Editing a minibinder against a YdhG-like protein

The binder covers a surface where helices, strands and loops meet on its target, a bacterial YdhG-like domain-containing protein. This surface mixes aromatic, aliphatic and charged side chains. All structures and outcomes here are computed predictions, and none is a measurement.

Target sequence: MSEQKTRPNTGDVAQFIAQIEDAAKRADSLALITMMETITGAPPVLWGTMIGFDRYHYRYASGHDGDAFLVGFAQRKTEFSIYLMGTYSPEETEQRDALLAKLGKHRMGKGCLYVKRLSDIDMSVLEQLARNSVATLRATYPET

Starting binder, 69 residues: QSYSKEEVFNYARFLLQLLRQGRGKRKIIKKIRELVEEIKESGDEDLYREFKQEFPDVIELLERAEKEQ

Backbone model:
């Protein structure tokens, strides 16, 4: 049965990271893991090809439900997707934009940032963005 | 420019949760409308069809907002 939504799985994160051929991207992935594990207090978990930290439960009005991670990333073909959904609330826009102006080279997606290499950005600024995102999501989904 | 299904769905779900909490309703509806317009403008017909199937409440919300104008 094909999966409709990305879900956490029991895959070995260390083995998954070891299979990244580019040593620089592998080191960047480990740095993101260290940062996000420290922020959340939760271990890394595979969600398909994404690595996520902690989780919250959501429920649609239709009755469908599922889980999502609080913060995470994916090492894609040409860049990292760094998931910072909590900073995309309207109330967070001014603070997020001020931090993004100091971050370094990036592109914005929906609920995420795209970054080619961590050496292109200020990691302390990224850490603050991630802390803000996690705090907002925990406040938005208090049952996690 | 195209977005992944997962990116679009996660963002829509988050915006709907904020809306249920009653803060920034007008700004949130604006963001939802912008997202739907971006999906339509991308030309990805499969994405838009799947979005409507998963988020019928978004479609109803936007239709009501248009009628109240």
């Amino acid at each position: 049965m094909s999966e409709q939504k990305t879900r956490p799985n029991t895959g070995d994160v260390a083995q998954f990271i070891a299979q990244i051929e580019d040593a620089a991207k592998r080191a960047d992935s480990l740095a993101l893991i260290t940062m996000m594990e420290t922020i959340t207090g939760a271990p890394p978990v595979l969600w398909g090809t994404m690595i996520g930290f902690d989780r919250y439960h959501y429920r649609y009005a239709s009755g469908h439900d599922g889980d999502a991670f609080l913060v995470g990333f994916a090492q894609r073909k040409t860049e990292f997707s760094i998931y910072l959904m909590g900073t995309y609330s309207p109330e967070e826009t001014e603070q997020r934009d001020a931090l993004l102006a100091k971050l370094g080279k990036h592109r914005m997606g929906k609920g995420c940032l795209y970054v080619k290499r961590l050496s292109d950005i200020d990691m302390s600024v990224l850490e603050q963005l991630a802390r803000n995102s996690v705090a907002t999501l925990r406040a938005t989904y208090p049952e996690t | 420019q195209s977005y992944s299904k997962e990116e679009v769905f996660n963002y829509a779900r988050f915006l709907l949760q904020l809306l249920r909490q009653g803060r920034g309703k007008r700004k949130i509806i604006k963001k939802i409308r912008e997202l739907v317009e971006e999906i339509k403008e991308s030309g990805d017909e499969d994405l838009y069809r799947e979005f409507k199937q998963e988020f019928p409440d978004v479609i109803e919300l936007l239709e009501r907002a248009e009628k109240e104008q």

Each trial edits the working design, meaning the best binder so far, and is compared with it.

Problem 1. Is predicted binding preserved with glutamate in place of Arg64?

Solution. Yes, essentially preserved. Neither side chain makes steady contact with the target from this spot in the binder's fourth helix, which may be why reversing the charge matters little. Arg64 stays.

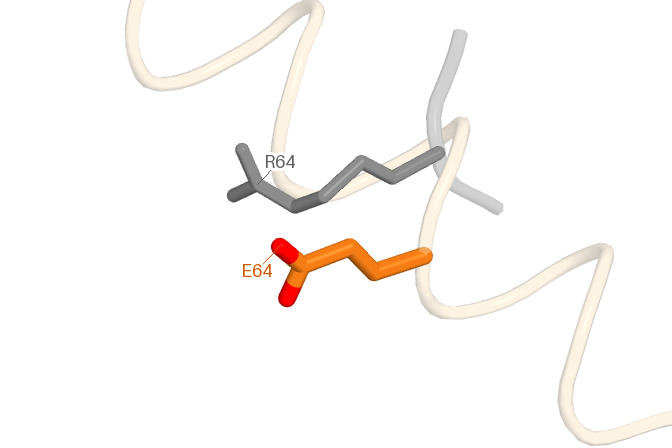
Glutamate (new, orange) in place of Arg64 (old, gray), with no target residues (blue in these close-ups) near enough to draw. In every panel, a dashed line is a polar contact in that particular model; the text follows the consensus of the predictions, so the two can differ.

Problem 2. Is methionine in place of Gln17 likely to strengthen binding?

Solution. No, it probably weakens it. Gln17, in the binder's first helix, lies against the target's Thr140 and Tyr141. With methionine the complex cannot be modelled reliably, so a preference for the polar amide is only an inference. Gln17 stays.

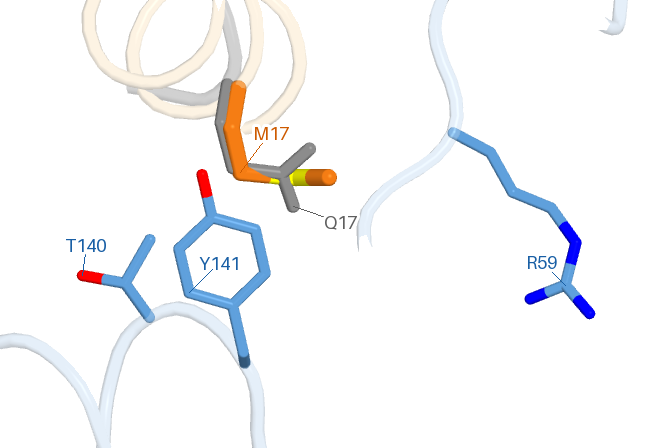
Methionine in place of Gln17, with target Arg59, Thr140 and Tyr141.

Problem 3. What is the expected binding outcome of tyrosine in place of Phe14?

Solution. Probably improved binding. From the first helix, Phe14 meets the target's Met85, Gly86, Ser89 and Leu137. Tyrosine keeps these and adds Tyr88 and Tyr141, while binder Glu54 gains a hydrogen bond to target Tyr60. The hydroxyl seems to extend the ring's reach in a partly polar site. Tyr14 joins the working design.

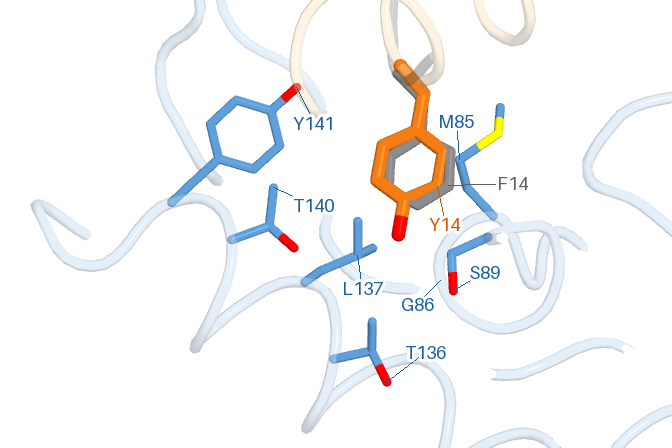
Tyrosine in place of Phe14, with target residues including Met85, Ser89, Leu137 and Tyr141.

Problem 4. Is predicted binding preserved with histidine in place of Tyr3?

Solution. Yes, essentially preserved. Tyr3, in the binder's opening loop, rests on the target's Lys110. The smaller histidine finds no lasting partner, and binder Glu7 loses touch with target Cys112, so these contacts appear dispensable. Tyr3 stays.

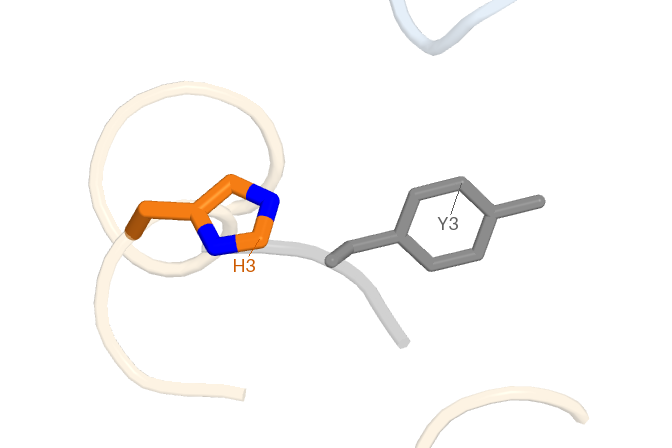
Histidine in place of Tyr3, with the old binder laid onto the new pose and no target residue near enough to draw.

Problem 5. Is leucine in place of Glu7 likely to strengthen binding?

Solution. No, it probably weakens it. Glu7, in the first helix, lies against the target's Lys110 and Cys112 and hydrogen-bonds to Tyr114 and the Lys110 backbone. Leucine's side chain cannot make such bonds and touches target Tyr83 instead. Binder Glu54 also loses its hold on target Tyr60. The lost polar anchoring is a plausible cause. Glu7 stays.

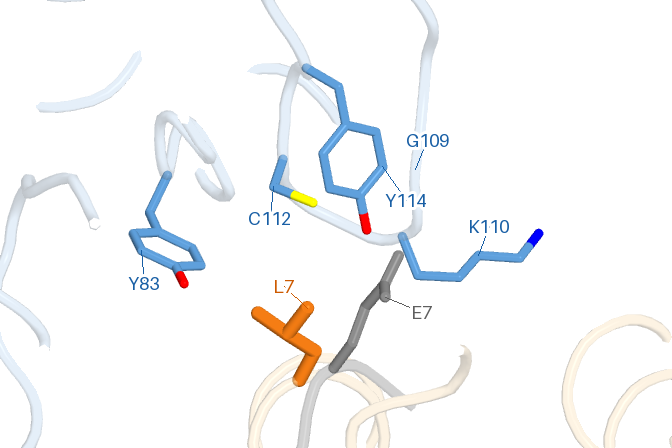
Leucine in place of Glu7, with target Tyr83, Lys110, Cys112 and Tyr114.

Problem 6. What is the expected binding outcome of asparagine in place of Leu18?

Solution. Probably greatly diminished binding. Leu18, in the first helix, sits against the target's Ser89, and the variant yields no trustworthy placement. An amide is costly to shield from water, so this spot may need a hydrophobic side chain. Leu18 stays.

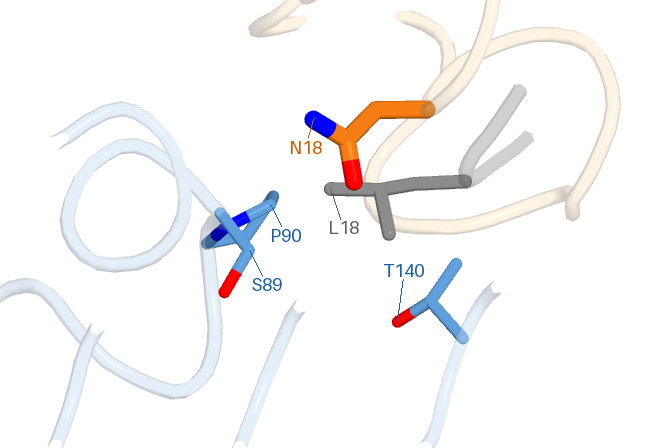
Asparagine in place of Leu18, with target Ser89, Pro90 and Thr140.

Problem 7. Is predicted binding preserved with serine in place of Glu6 and phenylalanine in place of Ile28?

Solution. No, it is reduced. In the first helix, the short serine loses Glu6's hydrogen bond to target Thr6. In the second, phenylalanine meets target Pro90 as isoleucine does. Binder Glu54 also switches its hydrogen bond from the target's Tyr60 to His64. Either edit could be responsible, and neither is kept.

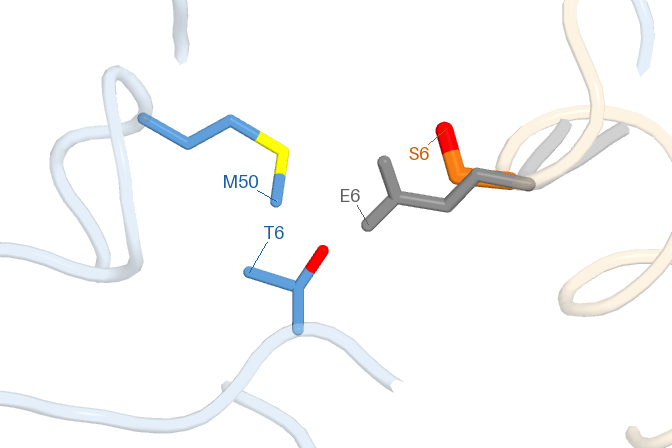
Serine in place of Glu6, with target Thr6 and Met50.

Problem 8. Are glutamine in place of Tyr11 and tyrosine in place of Glu50 likely to strengthen binding?

Solution. No, they probably weaken it greatly. Tyr11, in the first helix, lies against the target's Met85, Tyr88 and Lys110, whereas Glu50, in the third, has no steady partner. The variant's placement is uncertain. Losing the broad ring is the likelier cause, though the pair cannot be separated. Neither is kept.

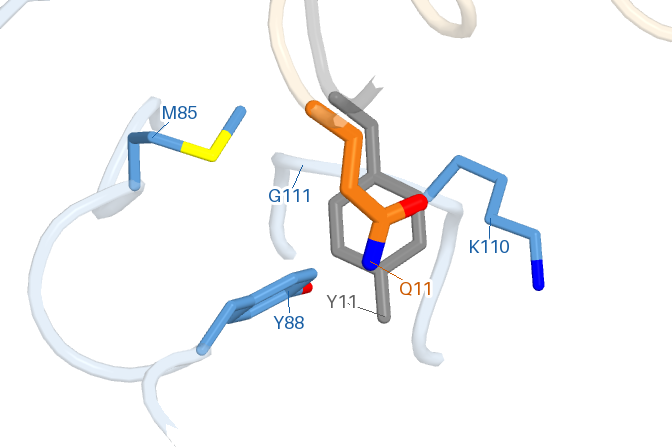
Glutamine in place of Tyr11, with target Met85, Tyr88 and Lys110.

Problem 9. What is the expected binding outcome of leucine in place of Gln17 and glutamine in place of Leu35?

Solution. Probably greatly diminished binding. Gln17 now rests on target Tyr141, while Leu35, in the second helix, only grazes target Lys110. No dependable complex emerges. The result echoes methionine at position 17, but a polar residue at 35 might also unsettle the binder's fold. Neither is kept.

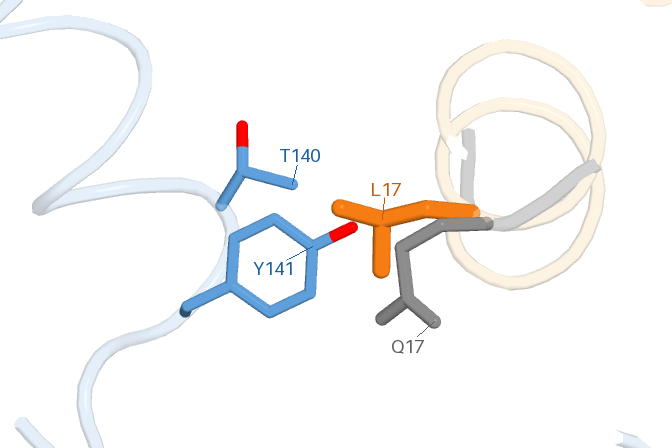
Leucine in place of Gln17, with the variant laid onto the earlier design's pose beside target Thr140 and Tyr141.

Problem 10. Is predicted binding preserved with isoleucine in place of Arg13 and alanine in place of Glu50?

Solution. Preserved and improved. From the first helix, Arg13 lies on the target's Tyr58 and Tyr60 and hydrogen-bonds to the latter. Isoleucine gives up the bond but still meets both rings, whose faces may suit a compact hydrophobic group. Ala50, like the glutamate, has no steady target contact, though alanine may stabilize its helix. The credit cannot be divided, and both edits join the working design.

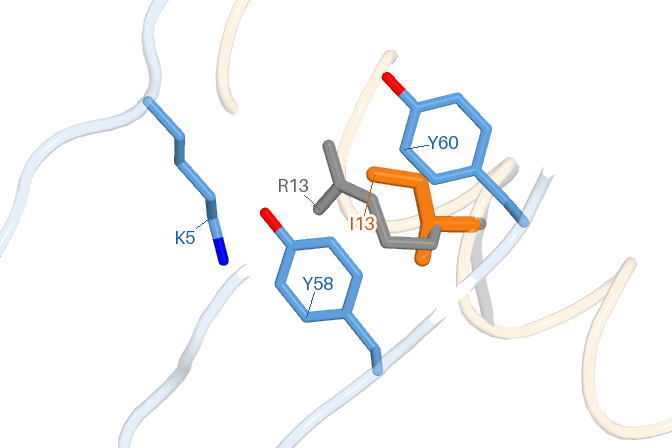
Isoleucine in place of Arg13, with target Lys5, Tyr58 and Tyr60.

Problem 11. Is methionine in place of Leu15 likely to strengthen binding?

Solution. Yes, likely. Leu15, in the first helix, only brushes the target's Tyr88, while methionine settles against it. The longer, flexible side chain presumably closes the gap, and sulfur pairs well with aromatic rings. Met15 joins the working design.

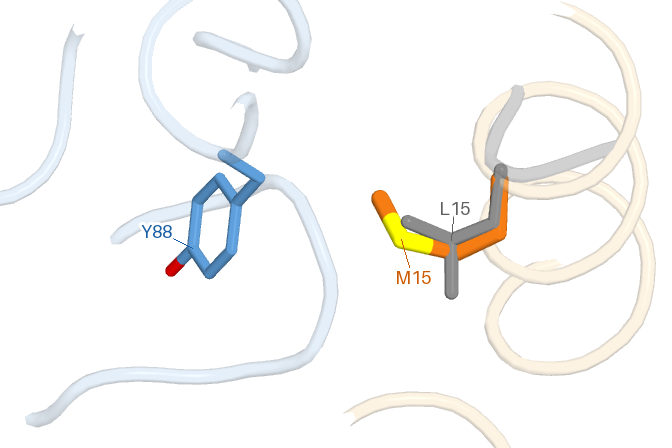
Methionine in place of Leu15, with target Tyr88.

Problem 12. What is the expected binding outcome of phenylalanine in place of Asn10?

Solution. Probably diminished binding. Asn10, in the first helix, just skims target Met85, while phenylalanine reaches target Ala68. Binder Glu6, Glu7 and Tyr11 gain contacts with the target's Met50, Cys112 and Met85, respectively. These gains do not explain the decline. Asn10 stays.

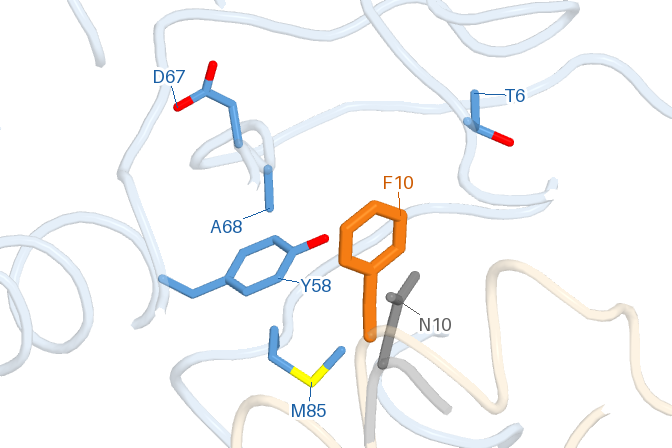
Phenylalanine in place of Asn10, with target Tyr58, Asp67, Ala68 and Met85.

Problem 13. Is predicted binding preserved with glutamine in place of Glu6 and leucine in place of Phe55?

Solution. No, it is reduced. The uncharged Gln6 trades the hydrogen bond to target Thr6 for contact with target Met50. Leu55, in a binder loop, touches target Tyr60 as phenylalanine does, but neighbouring Glu54 lets go of that ring. As in trial 7, bonds to Thr6 and Tyr60 vanish together, and neither edit can be singled out. Neither is kept.

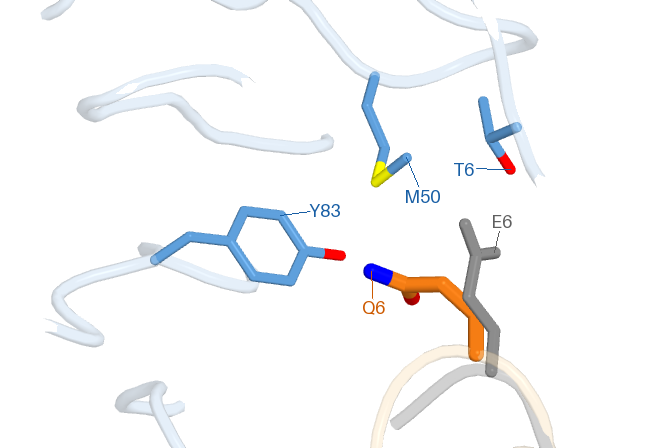
Glutamine in place of Glu6, with target Thr6, Met50 and Tyr83.

Problem 14. Is leucine in place of Tyr11 likely to strengthen binding?

Solution. No, it probably weakens it. Leucine keeps tyrosine's contacts with the target's Tyr88 and Lys110, but binder Glu7 loses its hydrogen bond to the Lys110 backbone. Together with trial 8, this suggests that the ring's shape matters beyond simple hydrophobicity. Tyr11 stays.

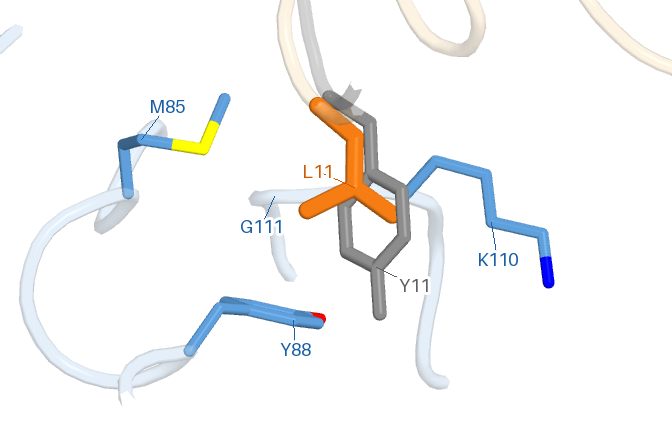
Leucine in place of Tyr11, with target Met85, Tyr88 and Lys110.

Problem 15. What is the expected binding outcome of phenylalanine in place of Asn10 and glutamate in place of Gln53?

Solution. Probably diminished binding. Phe10 again reaches target Ala68, while position 53, in the third helix, has no steady target contact with either residue. Since phenylalanine alone also fares worse, it is the likely cause. Neither is kept.

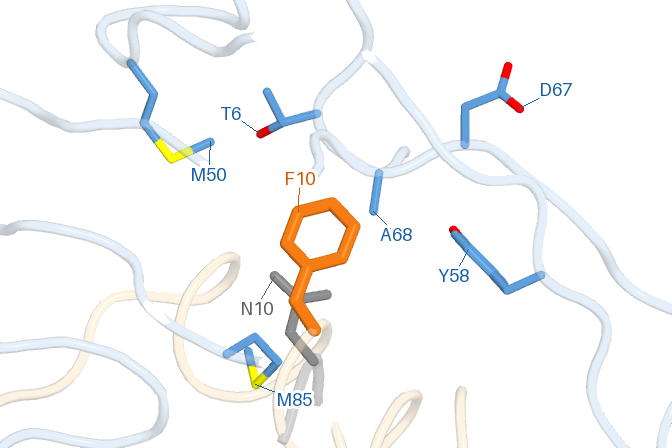
Phenylalanine in place of Asn10, with target Thr6, Met50, Ala68 and Met85.

Problem 16. Is predicted binding preserved with methionine in place of Lys31?

Solution. Yes, essentially preserved. Lys31, in the second helix, sits near the target's Arg96, another positive charge. Methionine removes that pairing but makes only glancing contact with the target's Tyr88 and Pro90. The repulsion may be mild to begin with. Lys31 stays.

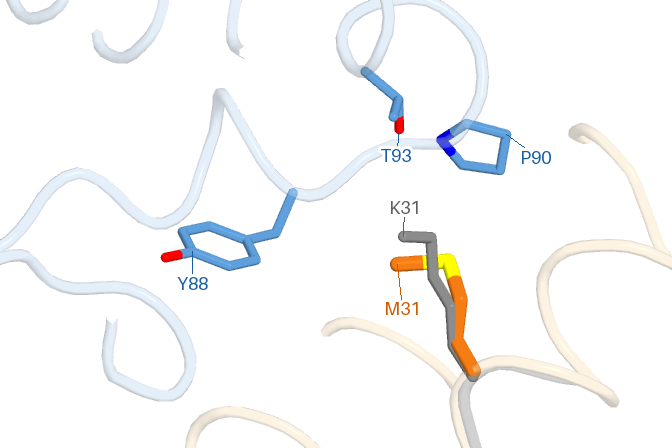
Methionine in place of Lys31, with target Tyr88, Pro90 and Thr93.

The best design overall comes from trial 11 and carries Ile13, Tyr14, Met15 and Ala50. Its predicted binding is far better than the starting binder's, and its interface is modelled with confidence.

Final binder: QSYSKEEVFNYAIYMLQLLRQGRGKRKIIKKIRELVEEIKESGDEDLYRAFKQEFPDVIELLERAEKEQ

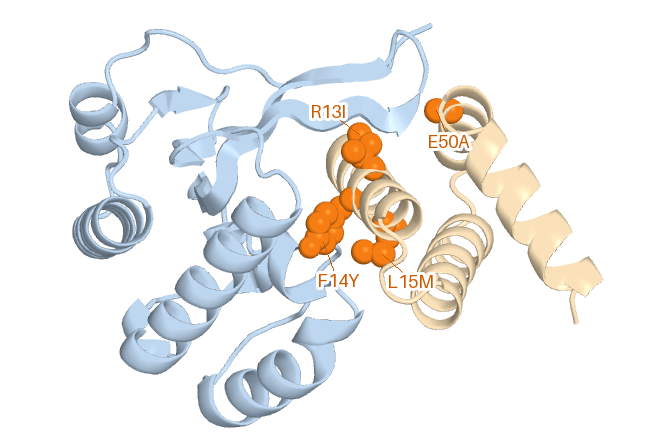
The whole final complex, with the target pale blue, the binder pale orange and the side chains that differ from the start as orange spheres.

Against this target, the predictions favor an interface carried by the binder's first helix. They favor tyrosine at 11 against the target's Tyr88 and Lys110, tyrosine at 14 between its Met85 and Tyr141, methionine at 15 on its Tyr88, and leucine at 18 by its Ser89. Isoleucine at 13 appears to suit the target's Tyr58 and Tyr60, though it is tried only alongside Ala50.

The favored polar residues are Glu7, bonded to the target's Tyr114 and Lys110 backbone, Gln17 beside its Tyr141 and, less certainly, Glu6 at its Thr6. Outside that helix, binder Glu38 forms a salt bridge with target Lys110, and binder Glu54 hydrogen-bonds to target Tyr60, though neither is edited.

Binder positions 3, 31 and 64 tolerate the edits tried. The predictions argue against hydrophobic replacements at 7 and 17, a polar amide at 18, a bulky ring at 10, and giving up the ring at 11.